# Supplementary Note: Sequential changes to an antibody Fv against a phosphopantetheine-binding protein from *Streptomyces aureocirculatus*

Target, a phosphopantetheine-binding protein (possibly one domain of it): GAARAYVPPSTPQEQQLCDLVAQVLKVERVGMSDDFFDLGGDSLLATRLASRIGKTLGAGVPIRAVFEADDIAALARTVRNASSTRRPKLRRISRSAPTG

Starting design, an antibody Fv with heavy (HC) and light (LC) variable chains, each numbered sequentially: VH: QVQLQQSDAELVKPGASVKISCKASGYPFTKKNIHWAKQKPEQGLEWIGYIHPRNGDTKYNEKFKGKATLTADKSSSTAYMQLNSLTSEDSAVYFCKRGPISHWGQGTTLTVSS VL: DIQMTQSPASLSVSVGETVTITCRASENIDYNIAWYQQKQGKSPQLLVYALNVLDDGVPSRFSGSGSGTQYSLKINSLQSEDFGSYYCQHDTNLLFTFGGGTRLEIK

Here is the predicted structure of the unmutated complex.
């Protein structure tokens, strides 16, 4: 097989995702056609990536999405879909008197 | 949906070779490794090796070097495992599995009998 | 090459009991562990991966834990459908090593 060609990110969110993946994996550059696990990812790093996606991109992506993504482009689609849905808001517990 | 469909059960004589297939569907075949495992009756799972379909890279458990040969055909989205010089010790169920986690083939039973 | 030593090899228990299955790795595996359930005549099914993440549809009575070289799968309040064999696996894209398995049988 031939080496995988670099496919650059085409949106700001895709760029942010590629940058996060590169940071987690400690590699210089990540393209949209790359596979997280081929670049040296593992379960620990997948957990870190999912956490960072949540913190930096505001997208609640389950760790399974990192494992199931065929490439970064697939992961980016999952991140985009998670960003476009409303997250359940945490309901603050009222300190008013309880009723029966 | 991801599926790994393995070839049918085989009954073969000692000394023969067999080639077990694992046809992938539901995902881009070249993007994930295909792993192979052996399970003898009443025994655990043994990892045989993997192949990366994009470039044909393989890695084998040392126990299976010379016994197993892994190949992949991109055009048919099919991974293959050839087992050589069969003995009764090779009688087992063989599974293919997509890496890093998740989907397993249904298994292929190999019986080596005189 | 990492060796995974799984114990016990078999266990005879009753519905409702709590079971713990352990795996010891020959070196630190940094939470790169998965657990599988296998019913007789079937392929293994993923239960837990990345240490403690339950696969979709797996009941919460299953839990994974551990660190370094010592890892466990716990099954609380065992149900009749939980009988079968269980395997731990050191899980990376480039290296697979299985424990010897634990057969869980009804008492």
């Amino acid at each position: 097989g031939a080496a995988r060609a670099y496919v650059p990110p085409s949106t700001p969110q895709e760029q942010q995702l590629c940058d996060l993946v590169a940071q987690v994996l400690k590699v210089e550059r990540v393209g949209m056609s790359d596979d997280f696990f081929d670049l040296g990812g593992d379960s620990l790093l997948a957990t870190r990536l999912a956490s960072r996606i949540g913190k930096t991109l505001g997208a609640g992506v389950p760790i399974r999405a990192v494992f199931e993504a065929d490439d970064i482009a697939a992961l980016a689609r999952t991140v985009r879909n998670a960003s476009s849905t409303r997250r359940p808001k945490l309901r603050r517990i009222s300190r008013s008197a309880p009723t029966g | 949906q991801v599926q790994l469909q393995q070839s049918d059960a085989e009954l073969v004589k000692p000394g023969a070779s067999v080639k077990i297939s694992c046809k992938a569907s539901g995902y881009p075949f070249t993007k994930k490794n295909i792993h192979w495992a052996k399970q003898k009756p009443e025994q655990g799972l043994e990892w045989i090796g993997y192949i990366h379909p994009r470039n044909g890279d393989t890695k084998y458990n040392e126990k299976f070097k010379g016994k197993a040969t892994l190949t992949a055909d991109k055009s048919s989205s099919t991974a293959y495992m050839q087992l050589n010089s069969l003995t009764s010790e090779d009688s087992a169920v063989y599974f293919c599995k997509r890496g890093p986690i998740s989907h397993w083939g249904q298994g292929t039973t190999l019986t080596v009998s005189s | 090459d990492i060796q995974m030593t799984q114990s016990p090899a078999s266990l005879s228990v009753s519905v409702g009991e709590t079971v713990t299955i352990t795996c010891r790795a020959s070196e630190n595996i940094d939470y790169n562990i998965a657990w599988y359930q296998q019913k007789q005549g079937k392929s293994p099914q993923l239960l837990v991966y990345a240490l403690n993440v339950l696969d979709d549809g797996v009941p919460s009575r299953f839990s994974g834990s551990g660190s370094g070289t010592q890892y466990s799968l716990k099954i609380n309040s065992l149900q009749s459908e939980d009988f079968g064999s269980y395997y731990c696996q050191h899980d990376t894209n480039l290296l697979f090593t299985f424990g010897g398995g634990t057969r869980l049988e009804i008492k």

The structures and the binding effects described here were all computed; none was measured.

## 1. LC Tyr49 to Glu, LC Asp55 to Ile, LC Asn93 to Phe

The template was the starting design. LC Tyr49, a framework residue beside CDR-L2, packed against target Ile63, Arg64 and Phe67 and hydrogen-bonded to the backbone of target Arg64. LC Asp55 in CDR-L2 formed a salt bridge with target Arg64, while LC Asn93 in CDR-L3 had no steady contact. The three changes together brought a large predicted loss, and the template was kept. The model could not place the variant with confidence, so its new contacts are unknown. A likely reason is that Glu49 put a charge beside target Ile63 and Phe67 while Ile55 gave up the charge facing target Arg64.

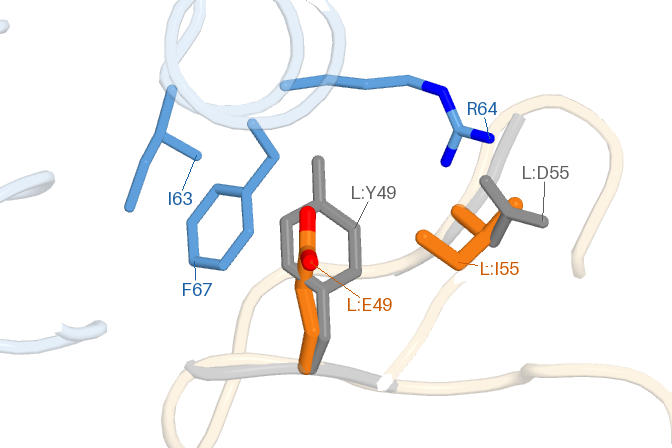
LC Tyr49 to Glu and LC Asp55 to Ile, laid onto the earlier design's pose, with old side chains in gray, new ones in orange and target Ile63, Arg64 and Phe67 in blue. In every panel, a dashed line is a polar contact in that particular model; the text follows the consensus of the predictions, so the two can differ.

## 2. LC Asn32 to Asp

LC Asn32 sits in CDR-L1. In the template it packed against target Asp42, hydrogen-bonded to that residue, and also hydrogen-bonded to the backbone of target Ser43. The single change to Asp was strongly disfavored by the calculation, and the template stayed as it was. No reliable placement emerged for the variant. The loss probably reflects charge: Asp32 would set a second negative group near target Asp42.

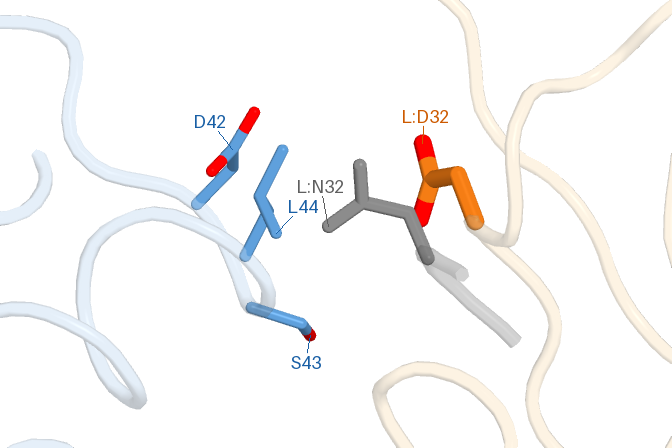
LC Asn32 to Asp, laid onto the earlier design's pose, with target Asp42, Ser43 and Leu44.

## 3. LC Asp56 to Tyr

LC Asp56, at the end of CDR-L2, only grazed target Arg64. Replacing it with Tyr made no clear difference to predicted binding, and the template was retained. Tyr56 found no lasting contact of its own. Elsewhere, the salt bridge between HC Arg54 and target Asp38 was no longer seen. The small effect is plausible for a residue that had contributed little contact.

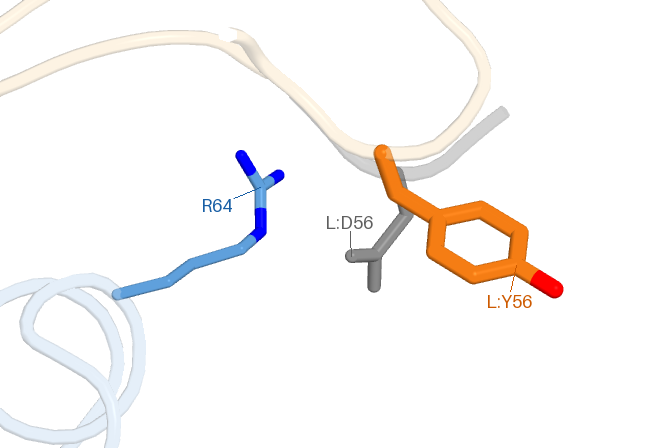
LC Asp56 to Tyr, with target Arg64.

## 4. HC Lys32 to Gln, HC Ile101 to Thr, LC Tyr31 to Ser

HC Lys32 in CDR-H1 formed a salt bridge with target Asp35 and a hydrogen bond to the backbone of target Ala69. HC Ile101 in CDR-H3 packed against target Phe67, and LC Tyr31 in CDR-L1 packed against target Leu44. Changing all three gave a large predicted loss, so the template did not change. The variant had no dependable modelled pose. Each change removed either a positive charge facing an acid or nonpolar surface facing a nonpolar residue, which may explain the result, but their separate shares are unknown.

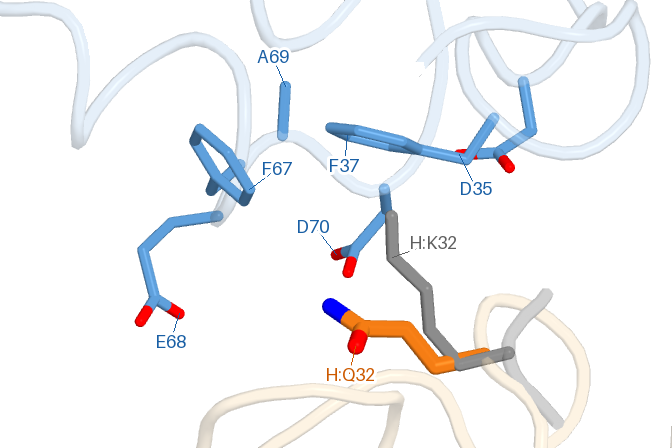
HC Lys32 to Gln, laid onto the earlier design's pose, with target Asp35, Phe37, Phe67, Glu68, Ala69 and Asp70.

## 5. HC Asn33 to Arg

HC Asn33 lies in CDR-H1 and made no steady contact with the target. Its change to Arg produced a predicted gain, and the Arg33 design became the template. Arg33 formed a salt bridge with target Asp38. LC Tyr49 and LC Val53 stopped packing against target Ile63, yet the calculation still favored the variant. The new pairing of opposite charges is the likely reason.

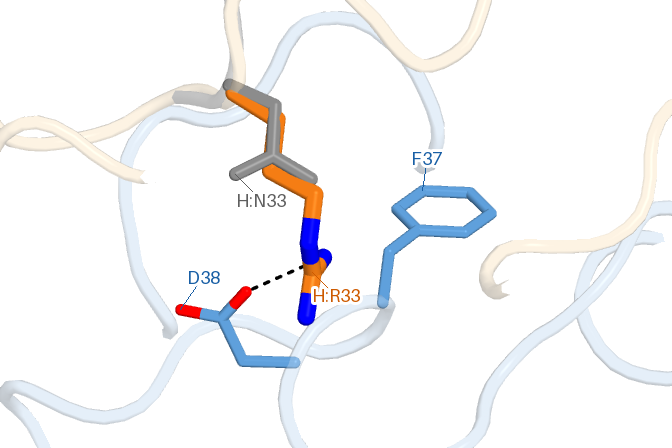
HC Asn33 to Arg, with target Phe37 and Asp38.

## 6. HC His52 to Tyr, LC Tyr31 to Leu, LC Asn32 to Asp

HC His52 in CDR-H2 hydrogen-bonded to target Asp38, and LC Tyr31 packed against target Leu44. LC Asn32 packed against target Asp42, hydrogen-bonded to it, and hydrogen-bonded to the backbone of target Ser43 and Leu44. The combination was heavily disfavored by the calculation, leaving the Arg33 template in place. Its pose could not be modelled with confidence. Asp32 probably contributed, since the same change had been disfavored alone in trial 2; the effects of Tyr52 and Leu31 cannot be separated here.

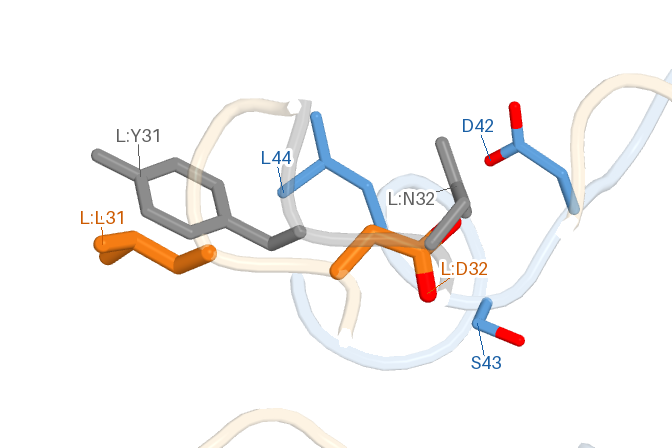
LC Asn32 to Asp and LC Tyr31 to Leu, with target Asp42, Ser43 and Leu44.

## 7. HC Arg54 to Gly, HC Asp57 to Pro, LC Tyr31 to Phe

HC Arg54 in CDR-H2 formed a salt bridge with target Asp38, but it also packed against target Arg4, a residue of like charge. HC Asp57, in the same loop, had only slight contact with target Gly1. LC Tyr31 packed against target Leu44. Predicted binding was essentially unchanged, and the template was kept. Gly54 and Pro57 made no steady contacts, and Phe31 only brushed target Ser43 and Leu44. HC Lys31 now lay near target Arg4, and LC Asp30 packed against target Leu44. Losing the Asp38 salt bridge may have been offset by removing the Arg54–Arg4 repulsion.

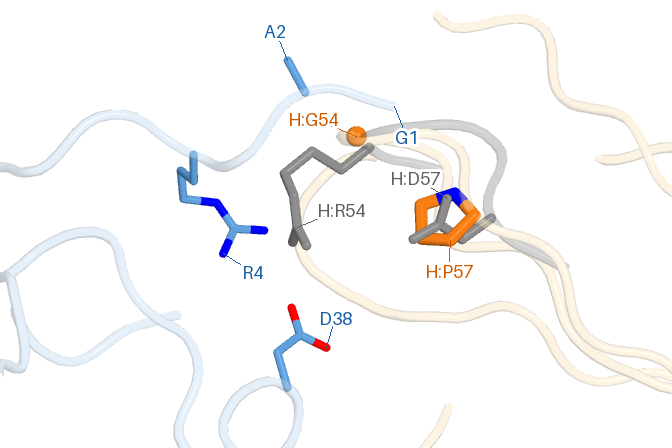
HC Arg54 to Gly and HC Asp57 to Pro, with target Gly1, Ala2, Arg4 and Asp38.

## 8. HC Tyr27 to Val, HC Pro28 to Thr, LC Tyr49 to Phe

HC Tyr27 and HC Pro28 begin CDR-H1; the first had no steady contact, and the second packed against target Asp70. LC Tyr49 packed against target Arg64 and Phe67. Together the changes gave a predicted gain, and all three were carried into the new template. Phe49 packed against target Ile63 as well as Arg64 and Phe67. Val27 and Thr28 had only marginal contact with target Asp70. HC Lys32 now packed against target Asp35, and HC Arg98 formed a salt bridge with target Asp70, while LC Asn32 lost its hydrogen bond to the backbone of target Leu44. The less polar Phe49 plausibly suits this largely nonpolar patch, though no variant isolated its effect.

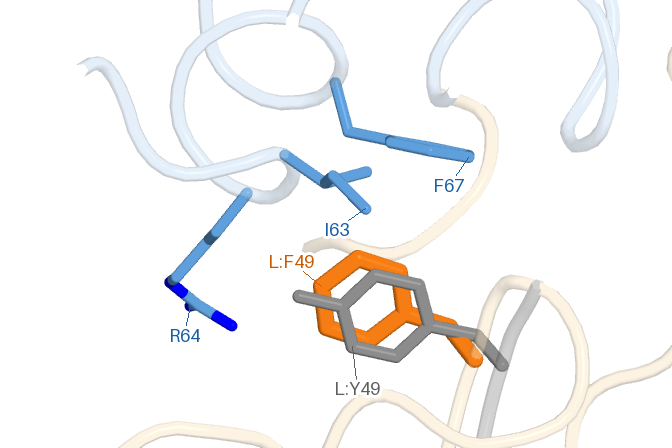
LC Tyr49 to Phe, with target Ile63, Arg64 and Phe67.

## 9. LC Phe49 to Trp, LC Ala50 to Trp, LC Leu94 to Ile

LC Phe49 packed against target Ile63, Arg64 and Phe67. Next to it, LC Ala50 in CDR-L2 packed against target Ser43 and Phe67. LC Leu94 in CDR-L3 had only a light touch on target Phe37. A large predicted loss followed, and the template remained. The model gave no trustworthy pose. Two adjacent Trp side chains may simply have been too large for the space, but the three changes were not tested apart.

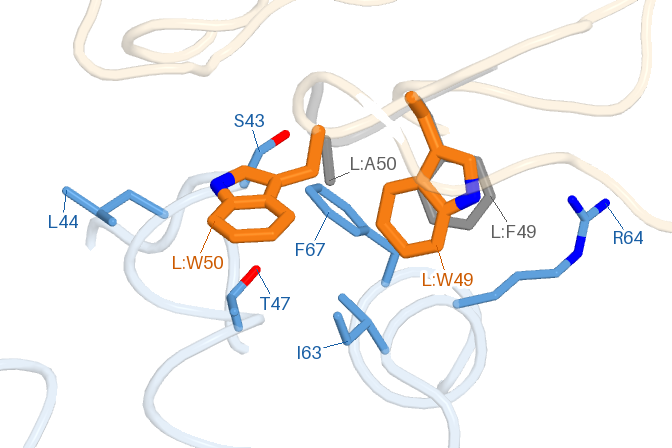
LC Ala50 to Trp and LC Phe49 to Trp, with target Ser43, Leu44, Thr47, Ile63, Arg64 and Phe67.

## 10. LC Asn32 to Asp

In this template, LC Asn32 packed against target Asp42 and Ser43, hydrogen-bonded to Asp42, and hydrogen-bonded to the backbone of Ser43. The change to Asp was again tried alone. It was disfavored by the calculation, and Asn32 stayed. Asp32 kept a hydrogen bond to target Ser43 but lost the one to target Asp42. As in trial 2, an acid beside an acid is the probable cause.

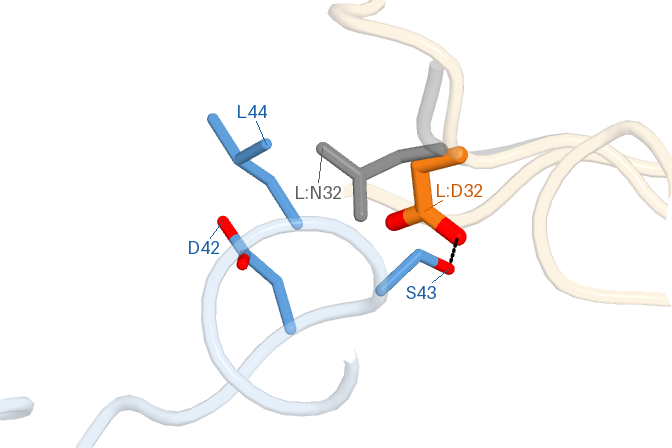
LC Asn32 to Asp, with target Asp42, Ser43 and Leu44.

## 11. HC Asn55 to Phe, LC Asn32 to Asp, LC Asp56 to Ser

HC Asn55 in CDR-H2 packed against target Gly1. LC Asn32 made the contacts described in trial 10, and LC Asp56 now packed against target Arg64 and formed a salt bridge with it. The calculation put the combined variant far below the template, which was kept. Phe55 packed against target Arg4, Asp32 hydrogen-bonded to target Ser43 while lying close to target Asp42, and Ser56 had no steady contact. HC Arg54 lost its contacts with target Arg4 and Asp38, whereas HC Lys32 gained a hydrogen bond to the backbone of target Phe67. Asp32 likely accounts for part of the loss, given its result alone; the rest cannot be assigned.

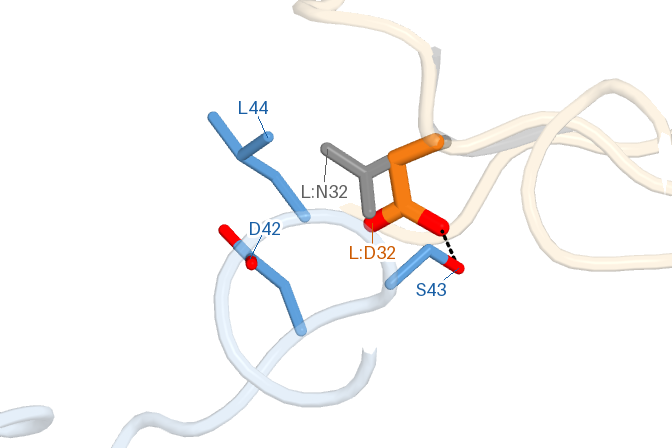
LC Asn32 to Asp, with target Asp42, Ser43 and Leu44.

## 12. HC Pro100 to Arg, LC Asn32 to Asp, LC Leu95 to Gln

HC Pro100 in CDR-H3 packed against target Phe37 and Phe67. LC Asn32 again contacted target Asp42 and Ser43, and LC Leu95 in CDR-L3 had no steady contact. This combination gave a predicted gain, and all three changes entered the template. Arg100 kept the packing against both Phe residues and added a hydrogen bond to target Ser43. Asp32 hydrogen-bonded to target Ser43, including its backbone, but remained near target Asp42; Gln95 still touched nothing steadily. HC Ile101 also packed against target Arg64, LC Tyr31 against target Ser43, and LC Asn93 hydrogen-bonded to target Asp38. HC Lys32 lost its packing on target Asp35, HC His52 its hydrogen bond to target Asp38, and LC Asp56 its packing on target Arg64. Because Asp32 alone had been disfavored, the gain more likely came from its partners, perhaps Arg100 with its added polar contact.

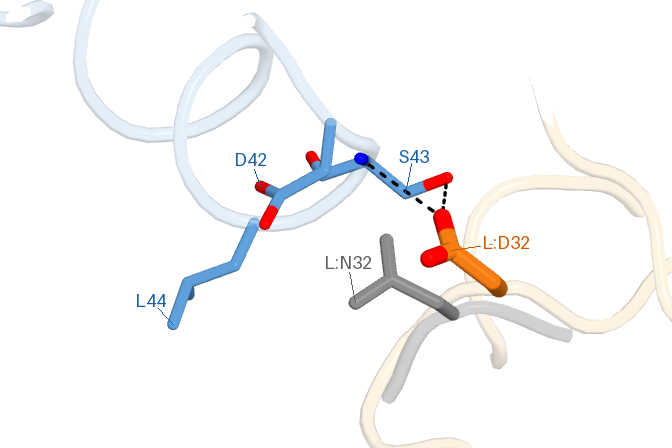
LC Asn32 to Asp, with target Asp42, Ser43 and Leu44.

## 13. HC Lys31 to Thr

HC Lys31 in CDR-H1 packed against target Asp70 and formed a salt bridge with target Asp71. The single change to Thr led to a predicted loss, and Lys31 was retained. Thr31 still packed against target Asp70 and hydrogen-bonded to it, but the salt bridge was gone. LC Asn93 also lost a hydrogen bond to the backbone of target Phe37. Removing a positive charge that faced two acids is the likely reason.

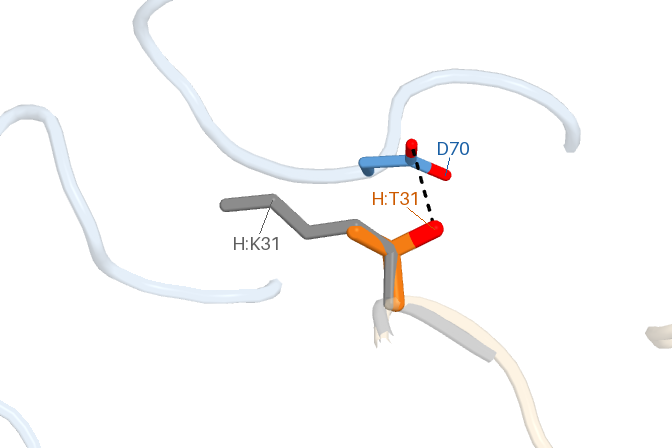
HC Lys31 to Thr, with the old binder laid onto the new pose and target Asp70 shown.

## 14. LC Tyr31 to Leu, LC Asp91 to Tyr, LC Phe96 to Gly

LC Tyr31 packed against target Ser43 and Leu44. In CDR-L3, LC Asp91 barely reached target Ser43, and LC Phe96 had no steady contact. The set was disfavored by the calculation, and the template held. Leu31 had only faint contact with target Ser43 and Leu44, whereas Tyr91 hydrogen-bonded to target Ser43 and packed against target Phe67. HC Arg100 lost its hydrogen bond to target Ser43, HC Ile101 its packing on target Arg64, and LC Asn93 its hydrogen bond to the backbone of target Phe37. LC Asp30 came near target Asp42. The contacts do not show which change was responsible.

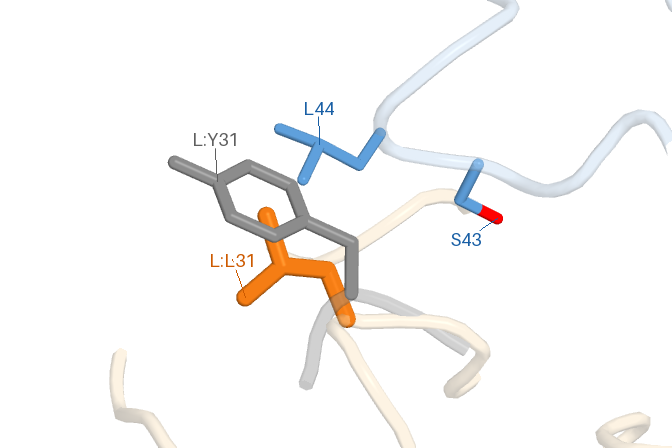
LC Tyr31 to Leu, with target Ser43 and Leu44.

## 15. HC Asp57 to Gln

HC Asp57 in CDR-H2 had only marginal contact with target Gly1. Its change to Gln left predicted binding about level, and the template was not replaced. Gln57 made no steady contact. A residue so lightly engaged probably had little to lose.

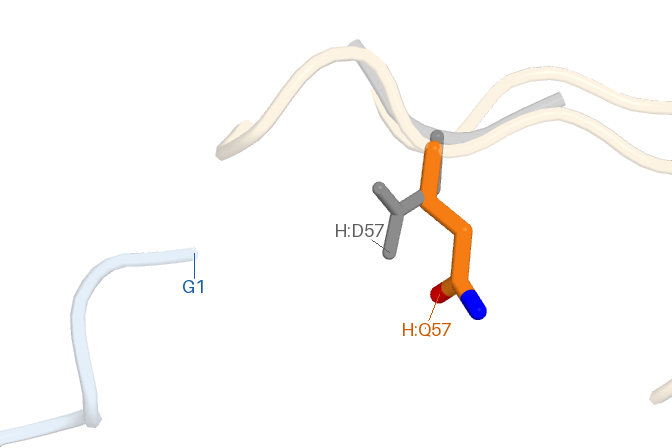
HC Asp57 to Gln, with target Gly1.

## 16. HC Val27 to Tyr, HC His52 to Tyr, LC Tyr31 to Leu

HC Val27 had no steady contact in this template, HC His52 slightly touched target Arg4 and Asp38, and LC Tyr31 packed against target Ser43 and Leu44. A predicted loss resulted, and the template was kept. Yet Tyr52 hydrogen-bonded to target Arg4 and Asp38, Leu31 maintained the packing of Tyr31, and Tyr27 lightly met target Asp70. These contacts do not explain the loss.

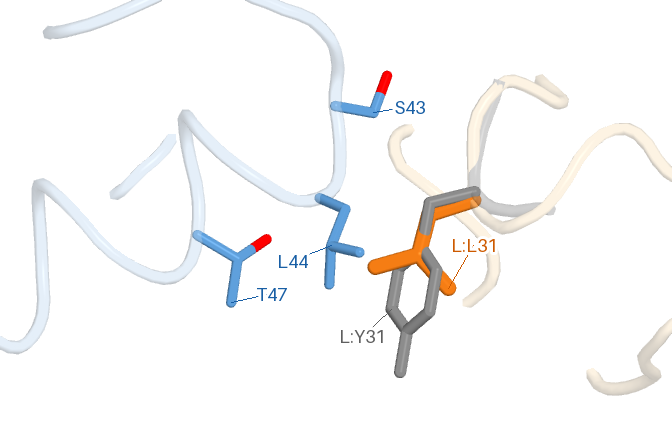
LC Tyr31 to Leu, with target Ser43, Leu44 and Thr47.

## 17. HC His52 to Tyr, LC Tyr31 to Leu, LC Leu94 to Phe

The old contacts of HC His52 and LC Tyr31 were those given in trial 16, and LC Leu94 had no steady contact. The calculation found no meaningful change, so the template stood. Tyr52 packed against target Asp38 and hydrogen-bonded to it, and Phe94 packed against target Phe37. Leu31 made no steady contact, HC Arg100 lost its hydrogen bond to target Ser43, and LC Asp32 lost its hydrogen bond to the backbone of that residue and its proximity to target Asp42. Gains and losses may have roughly cancelled.

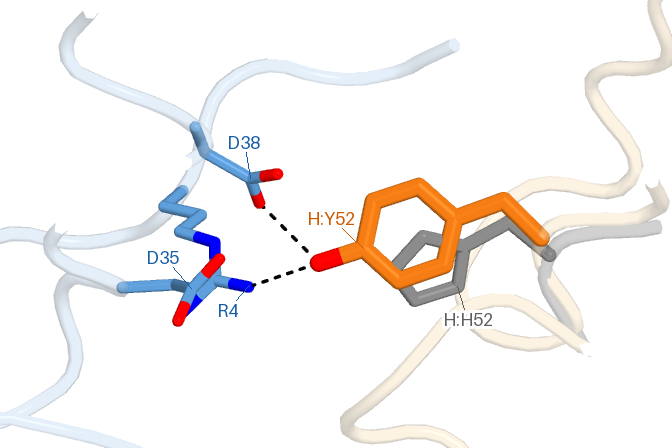
HC His52 to Tyr, with target Arg4, Asp35 and Asp38.

## Final design

The best design overall was the template established in trial 12, with a large predicted gain over the starting design. It carries HC Val27, Thr28, Arg33 and Arg100, and LC Asp32, Phe49 and Gln95.

Final design: VH: QVQLQQSDAELVKPGASVKISCKASGVTFTKKRIHWAKQKPEQGLEWIGYIHPRNGDTKYNEKFKGKATLTADKSSSTAYMQLNSLTSEDSAVYFCKRGRISHWGQGTTLTVSS VL: DIQMTQSPASLSVSVGETVTITCRASENIDYDIAWYQQKQGKSPQLLVFALNVLDDGVPSRFSGSGSGTQYSLKINSLQSEDFGSYYCQHDTNLQFTFGGGTRLEIK

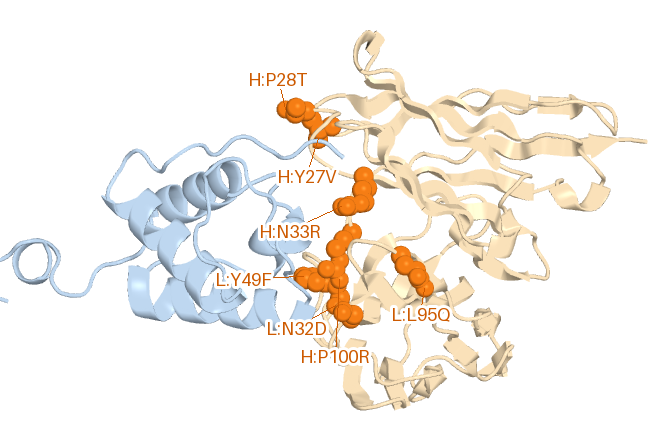
The whole final complex, with the target in pale blue, the binder in pale orange and the side chains that differ from the start as orange spheres.

## What this target wants from a binder

The predictions favor positive side chains in CDR-H1 facing the target's acids. The clearest evidence comes from single changes: Arg at HC 33, opposite target Asp38, was favored, and replacing Lys at HC 31, near target Asp70 and Asp71, was disfavored. HC Lys32 and HC Arg98 fit the same pattern through their contacts with target Asp35 and Asp70, but neither was tested alone.

Around target Ile63 and Phe67, the predictions favor a nonpolar aromatic residue of moderate size at LC 49. Phe appeared in a favored combination, while Glu and Trp appeared in strongly disfavored ones. Small Ala50 and acidic LC Asp55, which faces target Arg64, are reasonable to keep, though their replacements were tested only in combinations. At HC 100, Arg combined packing on target Phe37 and Phe67 with a polar contact to target Ser43; its individual benefit remains unproven.

Near target Asp42, a neutral LC Asn32 is the safer choice by prediction. Asp was disfavored both times it was tested alone, and its presence in the final design does not show that it helps. Testing Asn32 within that design would address this directly. LC Tyr31 is also worth keeping, since none of its replacements appeared in a favored variant, though none was tested alone.

HC 57 appears tolerant, and LC Asp56 accepted Tyr without clear effect in the starting design. The main things to avoid are added acids near target Asp42, lost positive charge opposite target Asp70 and Asp71, and charge or excessive bulk against target Ile63 and Phe67.